Target, small ribosomal subunit protein uS8: MMMDRIADMLTRIRNAQMAGIERIEMPASKTLLAMAELLKDEGYLGAVKAYNHKGHRFLRVTLRYDDEAKPIIREIKRISKSGRRVYVGADELPRVKNGYGVALISTSQGIMTDKKARSAQVGGEVLCTVF

Starting antibody Fv: VH: QVQLVQSGAEVKKPGASVKVSCKASGYTFTKYYMHWVRQAPGQGLEWMGRIDDGGSYIKYAPRLQDRVTMTRDTSTSTVYMELSSLRSEDTAVYYCARSEEDDPLSIAYWGQGTTVTVSS VL: DVVMTQSPLSLPVTLGQPASISCKSSQSLSGGHVVIYLNWFQQRPGQSPRRLIYEVSNRASGVPDRFSGSGSGTDFTLKISRVEAEDVGVYYCMQLQESPPTFGQGTRLEIK

A model of the two together, with the target as the first chain:
């Protein structure tokens, strides 16, 4: 059974938000870093850093909360899974919560948001959705 | 070069309010959190709070939360801290301090400080 | 709040000799994270604080290598291998592990 590192990251974020934690750390990968950077650019995360500790790469993310101390990320879902991949064409890109959320798409041009993938007229694997 | 330039010294009476400004330059203002820290004469440092990069999430020290207000103005690259119902124990040097981009909770670069004196 | 306790509070040191400053937290800073968010600051007379060490042992940019930090759990140490005249000032530890961030009471380093 292969570990789904994307699902693990999303679960760590979800659990930390329920506990009001402001920083979390996890094993890093190029894919996780790219996804976290996109979430930062979209305003869902406060900061993202990759670093080494005792010979292993780690990813640190800062979680964001609104003025009522509620998590900025209200919902985060793994879509394409290691046992069942989900691919869409450019005309089939999801719209998350009528455009108020985002989907992260792995395309031939890199990992990007559904909005950017639509503008670039590319499809790909739907990694996750965030609201 | 990061610069945090604070407003000048203030003398206030008990019960008044004070508003200290911290003007930032040398970096992208909208990417960093700002902290406020104070230091009473001959005393150590006390964290007062921080305001996030957009101004929507502010965390105040619990001991001060009912008297302190922090705001930011992107058009002037300035952060403000206002402390109300001043007491003599609020006499201190007040510092703004910027985070690192990769750790918004960090305290990395400090302003020159603003002396606030509360006396009758 | 996590209480940070420094010792000694006053540290007279002969030029060229080593100095060591202790910082103890009221609870362990080692749990729950890969990184321990414990910092050291220097405040020279009449100046704003300056960050020396972050995350226990990493020197901030521009800080001489005679400064080093170490520790885990509740016990942390700042060391200066050879004290120079410019090192006179007050040194503060600070934890960023738990909200609110809290500082030690400070250690005044003086040349005797």
């Amino acid at each position: 059974m292969m570990m789904d590192r994307i699902a693990d990251m999303l679960t760590r974020i979800r659990n930390a938000q329920m506990a009001g934690i402001e920083r979390i750390e996890m094993p890093a990968s190029k894919t996780l870093l790219a996804m976290a950077e996109l979430l930062k650019d979209e305003g869902y995360l406060g900061a993202v850093k990759a670093y080494n500790h005792k010979g292993h790469r780690f990813l640190r993310v800062t979680l964001r909360y609104d003025d009522e101390a509620k998590p900025i990320i209200r919902e985060i879902k793994r879509i394409s899974k290691s046992g069942r991949r989900v691919y869409v064409g450019a005309d089939e890109l999801p719209r998350v919560k009528n455009g108020y959320g985002v989907a992260l798409i792995s395309t031939s041009q890199g990992i990007m948001t559904d909005k950017k993938a639509r503008s670039a007229q590319v499809g790909g694997e739907v990694l996750c959705t965030v609201f | 070069q990061v610069q945090l330039v604070q407003s000048g010294a203030e003398v206030k009476k008990p019960g008044a309010s004070v508003k200290v400004s911290c003007k930032a330059s040398g970096y992208t203002f909208t990417k960093y959190y700002m902290h406020w820290v104070r230091q009473a004469p001959g005393q150590g440092l006390e964290w007062m709070g921080r305001i996030d990069d957009g101004g929507s999430y502010i965390k105040y020290a619990p001991r001060l939360q009912d008297r302190v207000t922090m705001t930011r103005d992107t058009s002037t690259s300035t952060v403000y801290m206002e402390l109300s119902s001043l007491r003599s124990e609020d006499t201190a040097v007040y510092y703004c301090a910027r985070s690192e981009e990769d750790d918004p909770l960090s305290i990395a670069y400090w302003g020159q400080g603003t002396t606030v004196t509360v006396s009758s | 709040d996590v209480v940070m306790t420094q010792s000694p509070l006053s540290l007279p040191v002969t030029l060229g000799q080593p100095a060591s400053i202790s910082c103890k937290s009221s609870q362990s800073l080692s749990g729950g994270h890969v990184v321990i968010y414990l910092n050291w600051f220097q405040q020279r007379p009449g100046q704003s604080p300056r960050r020396l060490i972050y995350e226990v042992s990493n020197r901030a940019s521009g800080v001489p290598d005679r400064f080093s930090g170490s520790g885990s759990g509740t016990d942390f140490t700042l060391k200066i291998s050879r004290v120079e005249a410019e090192d006179v000032g007050v040194y503060y530890c600070m934890q960023l592990q738990e909200s609110p961030p809290t500082f030690g009471q400070g250690t005044r380093l003086e040349i005797k």

The site spans strands bearing Arg23, Glu25, Lys49 and Arg60, the small Ala47 and Thr62, and the aromatic Tyr51, His53 and Phe58. Loops add Glu22 and the stretch from Arg64 to Ala69. Binder residues are always marked VH or VL, and unmarked residues are the target's. Numbering is sequential along each chain. All structures and binding outcomes here are computed predictions, not measurements.

VH Ile58 makes no lasting target contact, while VL Val34 lies against Glu25, His53 and Phe58, with a backbone hydrogen bond to Glu25. What do VH I58T and VL V34P do together?

Result: The modelled interface improves, and this variant becomes the parent, the design on which further mutations are made. VL Pro34 keeps the same neighbours, but the backbone bond moves to His53. VH Thr58 stays out of contact, so proline seems the likelier contributor, though neither mutation is isolated.

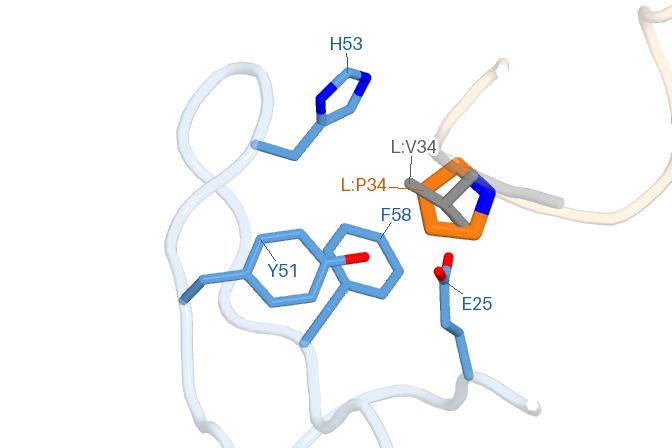
VL V34P with Glu25, Tyr51, His53 and Phe58, showing the old side chain in gray, the new in orange and target residues in blue. Each close-up shows one of several predicted models, with close polar atoms joined by dashes; some don't hold up in repeat predictions, and the text doesn't count them.

VH Ser56 shares a backbone-to-backbone hydrogen bond with Asp67. How does VH S56D fare?

Result: It is predicted to be harmless, but brings no gain, and the parent stays. VH Asp56 has no stable partner, which suggests that the backbone bond contributes little.

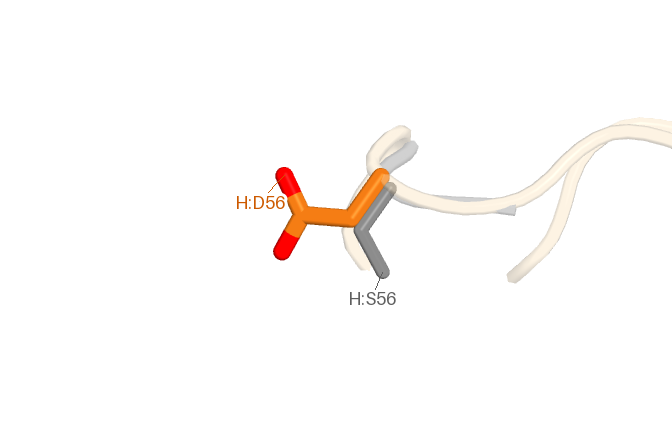
VH S56D, with the parent laid onto the new pose and no target residue near enough to draw.

VH Arg50 forms a salt bridge with Glu22. What follows from VH R50H?

Result: Expected affinity is about the same, and the parent is kept. VH His50 no longer engages the target, so this bridge appears dispensable.

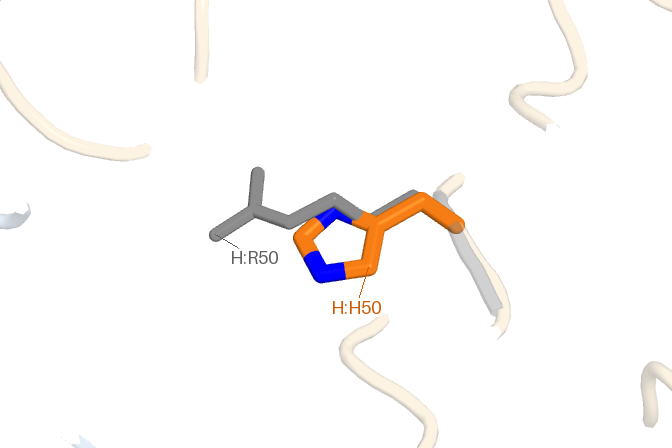
VH R50H, with the parent superposed on the new pose and no target residue within drawing range.

VH Asp103 makes a salt bridge with Arg23 and rests against Arg60. What is the effect of VH D103A?

Result: By the model, the variant is far less likely to bind, and it is dropped. No reliable bound arrangement emerges. Alanine probably leaves the two arginines without an important countercharge.

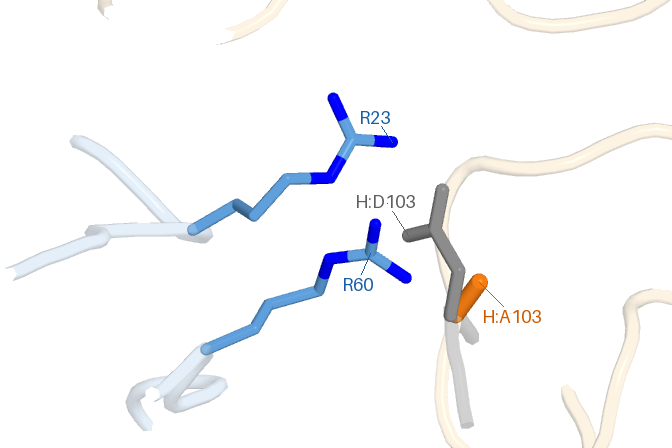
VH D103A laid onto the parent's pose, beside Arg23 and Arg60.

VH Pro104 sits against Ala47 and Thr62. How does VH P104T compare?

Result: The modelled interface deteriorates, so proline stays. VH Thr104 only grazes Gly46, Ala47 and Thr62, although VH Tyr57 gains contact with Asp66. The branched threonine seems to fit this patch less closely than the ring.

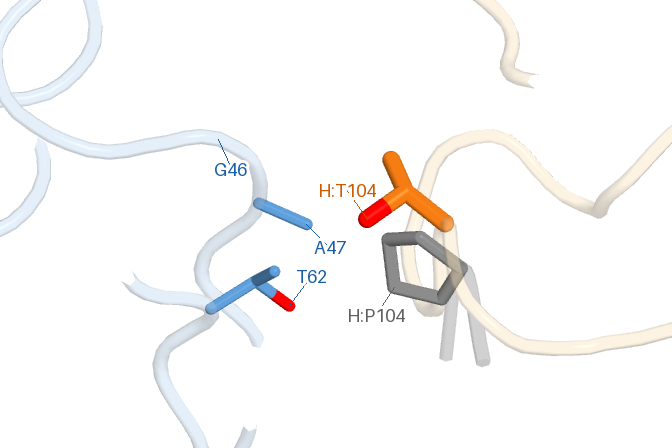
VH P104T with Gly46, Ala47 and Thr62.

VH Ser56 still has its backbone bond to Asp67. What happens with VH S56I?

Result: The mutation is expected to enhance affinity and is carried forward. VH Ile56 packs against Asp66 and Asp67. Even acidic residues offer carbon surface, and isoleucine plausibly covers it where aspartate, with its like charge, does not.

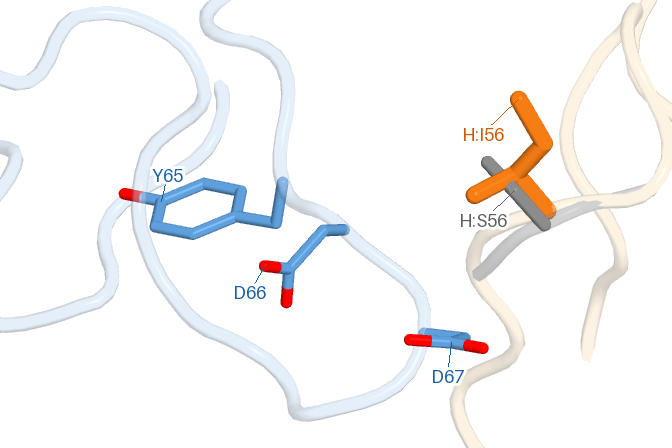
VH S56I with Tyr65, Asp66 and Asp67.

VH Tyr57 contacts Glu22, Tyr65 and Ala69. What does removing its hydroxyl by VH Y57F do?

Result: This is predicted to be harmful, and tyrosine is retained. VH Phe57 moves to Arg64, Asp66 and Ile72, and VH Ile56 loses both its contacts, though VH Asp52 gains a salt bridge to Arg64. The hydroxyl may hold the ring in a position that also suits its neighbour.

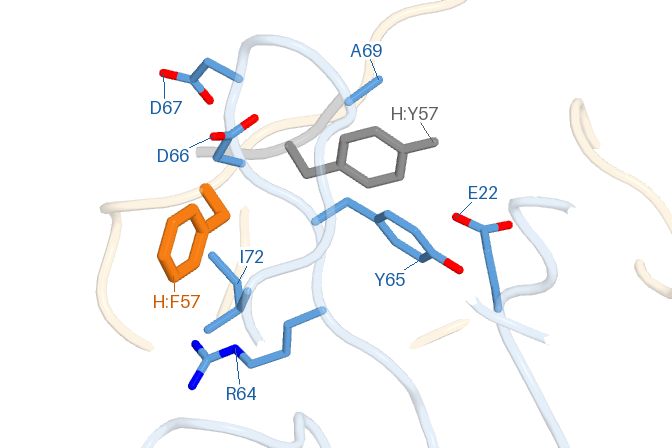
VH Y57F among Glu22, Arg64, Tyr65, Asp66, Ala69 and Ile72.

Back at VH Pro104, packed on Ala47 and Thr62, what comes of VH P104N?

Result: The modelled interface holds level, and the parent stands. VH Asn104 keeps both packing contacts and hydrogen-bonds to Thr62 and the Ala47 backbone. Set beside threonine, this suggests that close fit matters more than the ring itself.

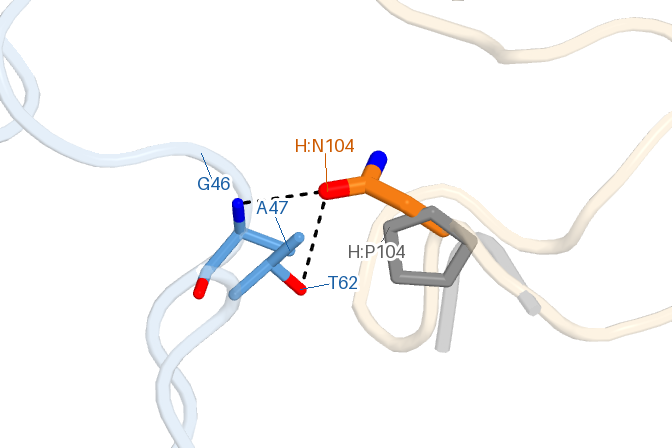
VH P104N with Gly46, Ala47 and Thr62.

VL Val35 leans on Tyr51, and VL Glu55 forms a salt bridge with Arg60. How do VL V35A and VL E55A fare together?

Result: They are expected to reduce affinity sharply, and neither is kept. VL Ala35 merely brushes Glu25 and Tyr51, and VL Ala55 has no steady partner. VH Ile56 loses Asp67 and VH Tyr57 loses Ala69, while VH Asp52 pairs with Arg64. Lost packing, lost charge pairing or both could be responsible.

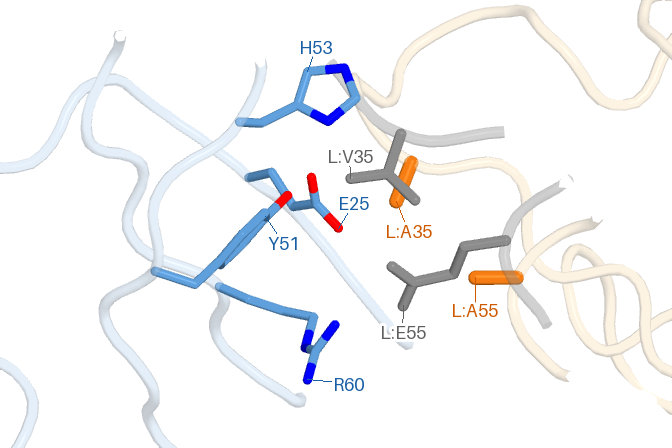
VL V35A and VL E55A with Glu25, Tyr51, His53 and Arg60.

VH Leu105 lies against Glu22 and Arg23. What does VH L105N do?

Result: It is predicted to be very harmful and is discarded. The model cannot place the binder with confidence. Leucine probably covers the hydrocarbon stems of these charged residues, a role that polar asparagine fills poorly despite its similar size.

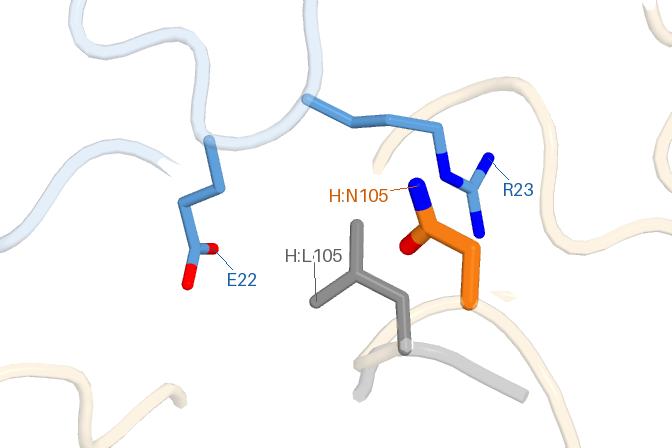
VH L105N laid onto the parent's pose, beside Glu22 and Arg23.

VH Asp103 meets Arg23 and Arg60, and VH Leu105 meets Glu22 and Arg23. What if VH D103E is combined with VH L105D?

Result: Binding becomes much less likely, by the model, and the parent stays. There is no dependable pose to inspect. Replacing leucine with an acid near Glu22 is a plausible cause, but the longer VH Glu103 may also contribute.

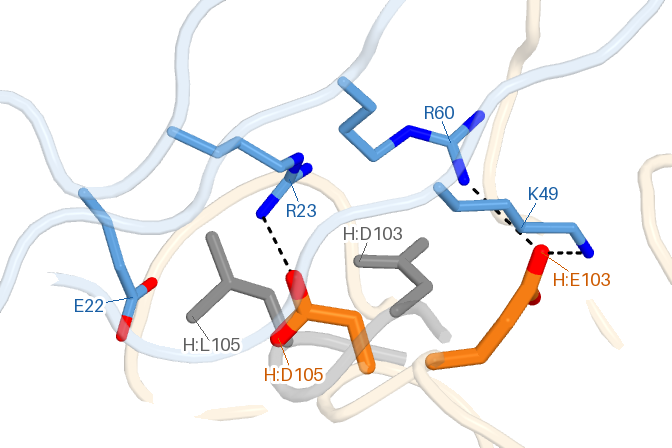
VH D103E and VH L105D with Glu22, Arg23, Lys49 and Arg60.

Given that VH Asp103 pairs with Arg23 and touches Arg60, how does VH D103W behave?

Result: The mutation is expected to reduce affinity and is not adopted. VH Trp103 spreads over Ala47, Lys49, Arg60, Val61 and Thr62, and the binder shifts. Among other changes, VH Asp53 trades Arg64 for Lys40, and VH Ile56 leaves Asp66 and Asp67. New packing may partly offset the missing charge, as alanine cannot.

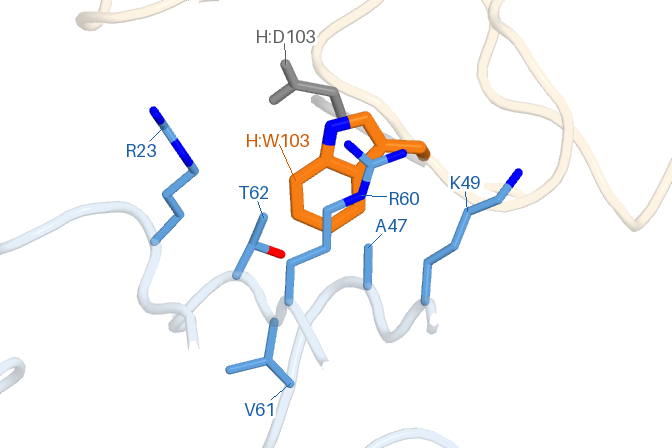
VH D103W with Arg23, Ala47, Lys49, Arg60, Val61 and Thr62.

VH Tyr33 skims Glu22 and Thr62, while VH Leu105 covers Glu22 and Arg23. What do VH Y33N and VH L105E produce?

Result: The modelled interface deteriorates severely, and both are dropped. No convincing complex forms in the prediction. The effects cannot be separated, but the outcome matches the other variants with a polar residue at VH 105.

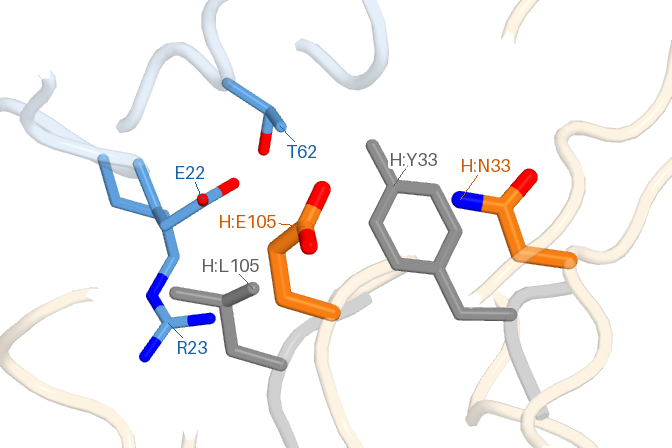
VH L105E and VH Y33N with Glu22, Arg23 and Thr62.

VL Leu96 hydrogen-bonds to Arg23 through its backbone. What is the effect of VL L96D?

Result: It is predicted to be helpful, giving a new parent. VL Asp96 preserves the backbone bond and adds a salt bridge to Arg23. The gain likely comes from giving this arginine a second acidic partner alongside VH Asp103.

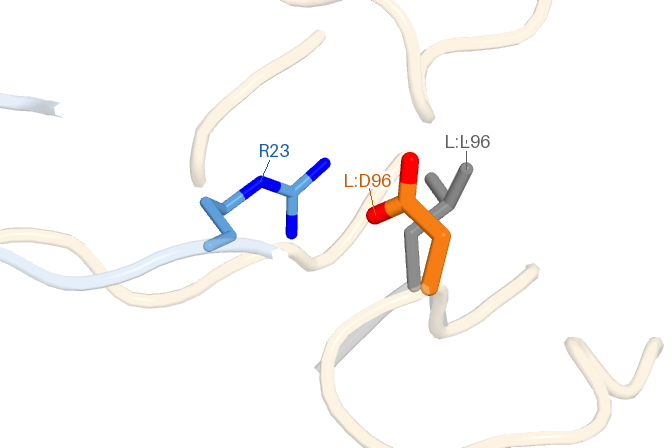
VL L96D with Arg23.

VL Pro34 now nestles against Tyr51, His53 and Phe58, with a backbone bond to His53. How does VL P34S compare?

Result: A large loss of affinity is expected, so proline remains. VL Ser34 keeps only the contact with Phe58. Serine presumably lacks both the nonpolar surface to cover these rings and the rigidity to position the backbone bond.

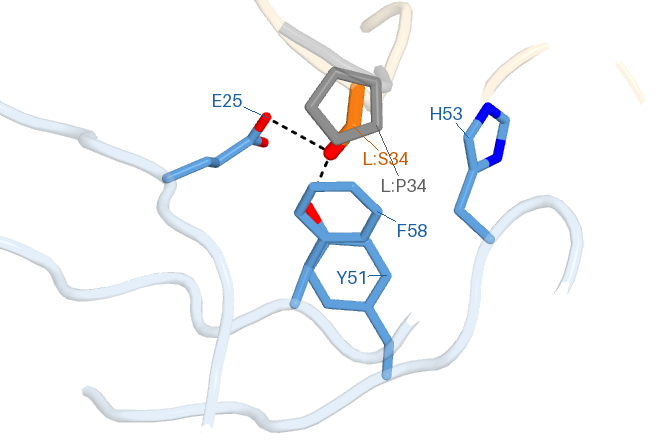
VL P34S with Glu25, Tyr51, His53 and Phe58.

VL His33 makes glancing contact with Glu25. What happens with VL H33A?

Result: The model finds binding about equally likely, and the parent is unchanged. VL Ala33 touches Glu25 just as lightly, so the histidine ring appears to add little.

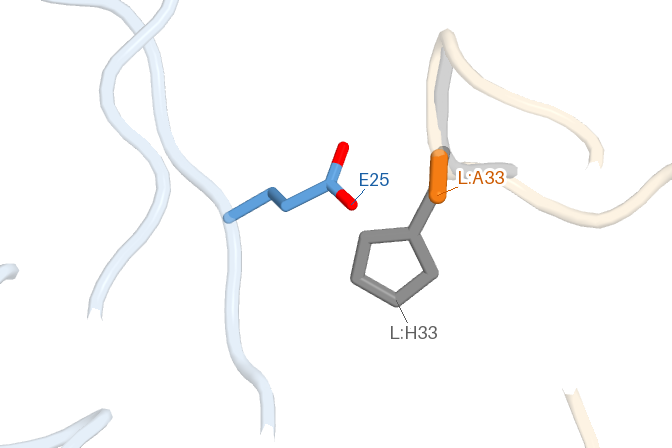
VL H33A with Glu25.

VH Tyr57 rests on Glu22, Tyr65 and Ala69. What follows from VH Y57R?

Result: The modelled interface deteriorates greatly, and tyrosine stays. VH Arg57 hardly reaches Tyr65 and Asp66. VH Asp53 loses its bridge to Arg64, VH Ile56 loses Asp66, and VH Asp102 shifts its packing from Lys49 to Ala47. Despite the nearby acids, a flexible cation seems a poor substitute for a well-seated ring.

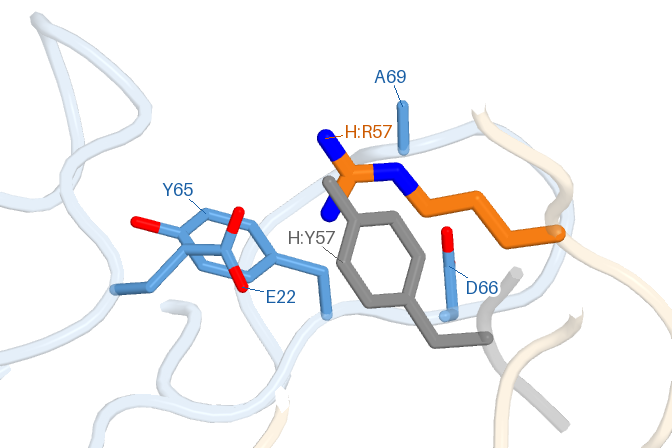
VH Y57R with Glu22, Tyr65, Asp66 and Ala69.

The best design of the series carries VH S56I, VH I58T, VL V34P and VL L96D. Its interface is confidently predicted, and by the model it is far more likely to bind than the starting Fv.

Its sequence: VH: QVQLVQSGAEVKKPGASVKVSCKASGYTFTKYYMHWVRQAPGQGLEWMGRIDDGGIYTKYAPRLQDRVTMTRDTSTSTVYMELSSLRSEDTAVYYCARSEEDDPLSIAYWGQGTTVTVSS VL: DVVMTQSPLSLPVTLGQPASISCKSSQSLSGGHPVIYLNWFQQRPGQSPRRLIYEVSNRASGVPDRFSGSGSGTDFTLKISRVEAEDVGVYYCMQDQESPPTFGQGTRLEIK

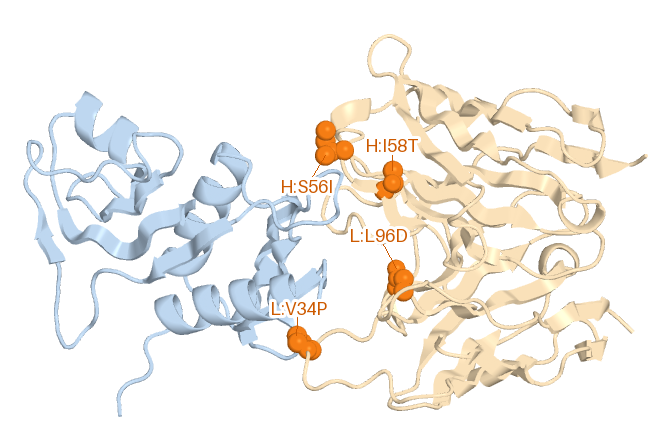
The whole final complex, with the target pale blue, the binder pale orange and side chains that differ from the start as orange spheres.

Against this target, the predictions favor acids around the arginines, combined with close nonpolar packing. Arg23 is best served by aspartates at VH 103 and VL 96, with leucine at VH 105 against it and Glu22. The aromatic patch favors proline at VL 34, and the loop from Tyr65 to Ala69 favors isoleucine at VH 56 and tyrosine at VH 57. VL Val35 on Tyr51 and VL Glu55 on Arg60 are worth keeping, though they are tested only together. VH 104 needs a close fit to Ala47 and Thr62, which proline or asparagine supplies, while VH 50 and VL 33 tolerate the replacements tried.

The predictions disfavor polar residues at VH 105, removing the acid at VH 103, serine at VL 34, threonine at VH 104, and phenylalanine or arginine at VH 57. A charged patch does not always call for a charged partner: at VH 56 and VH 105, the model prefers a hydrophobic side chain.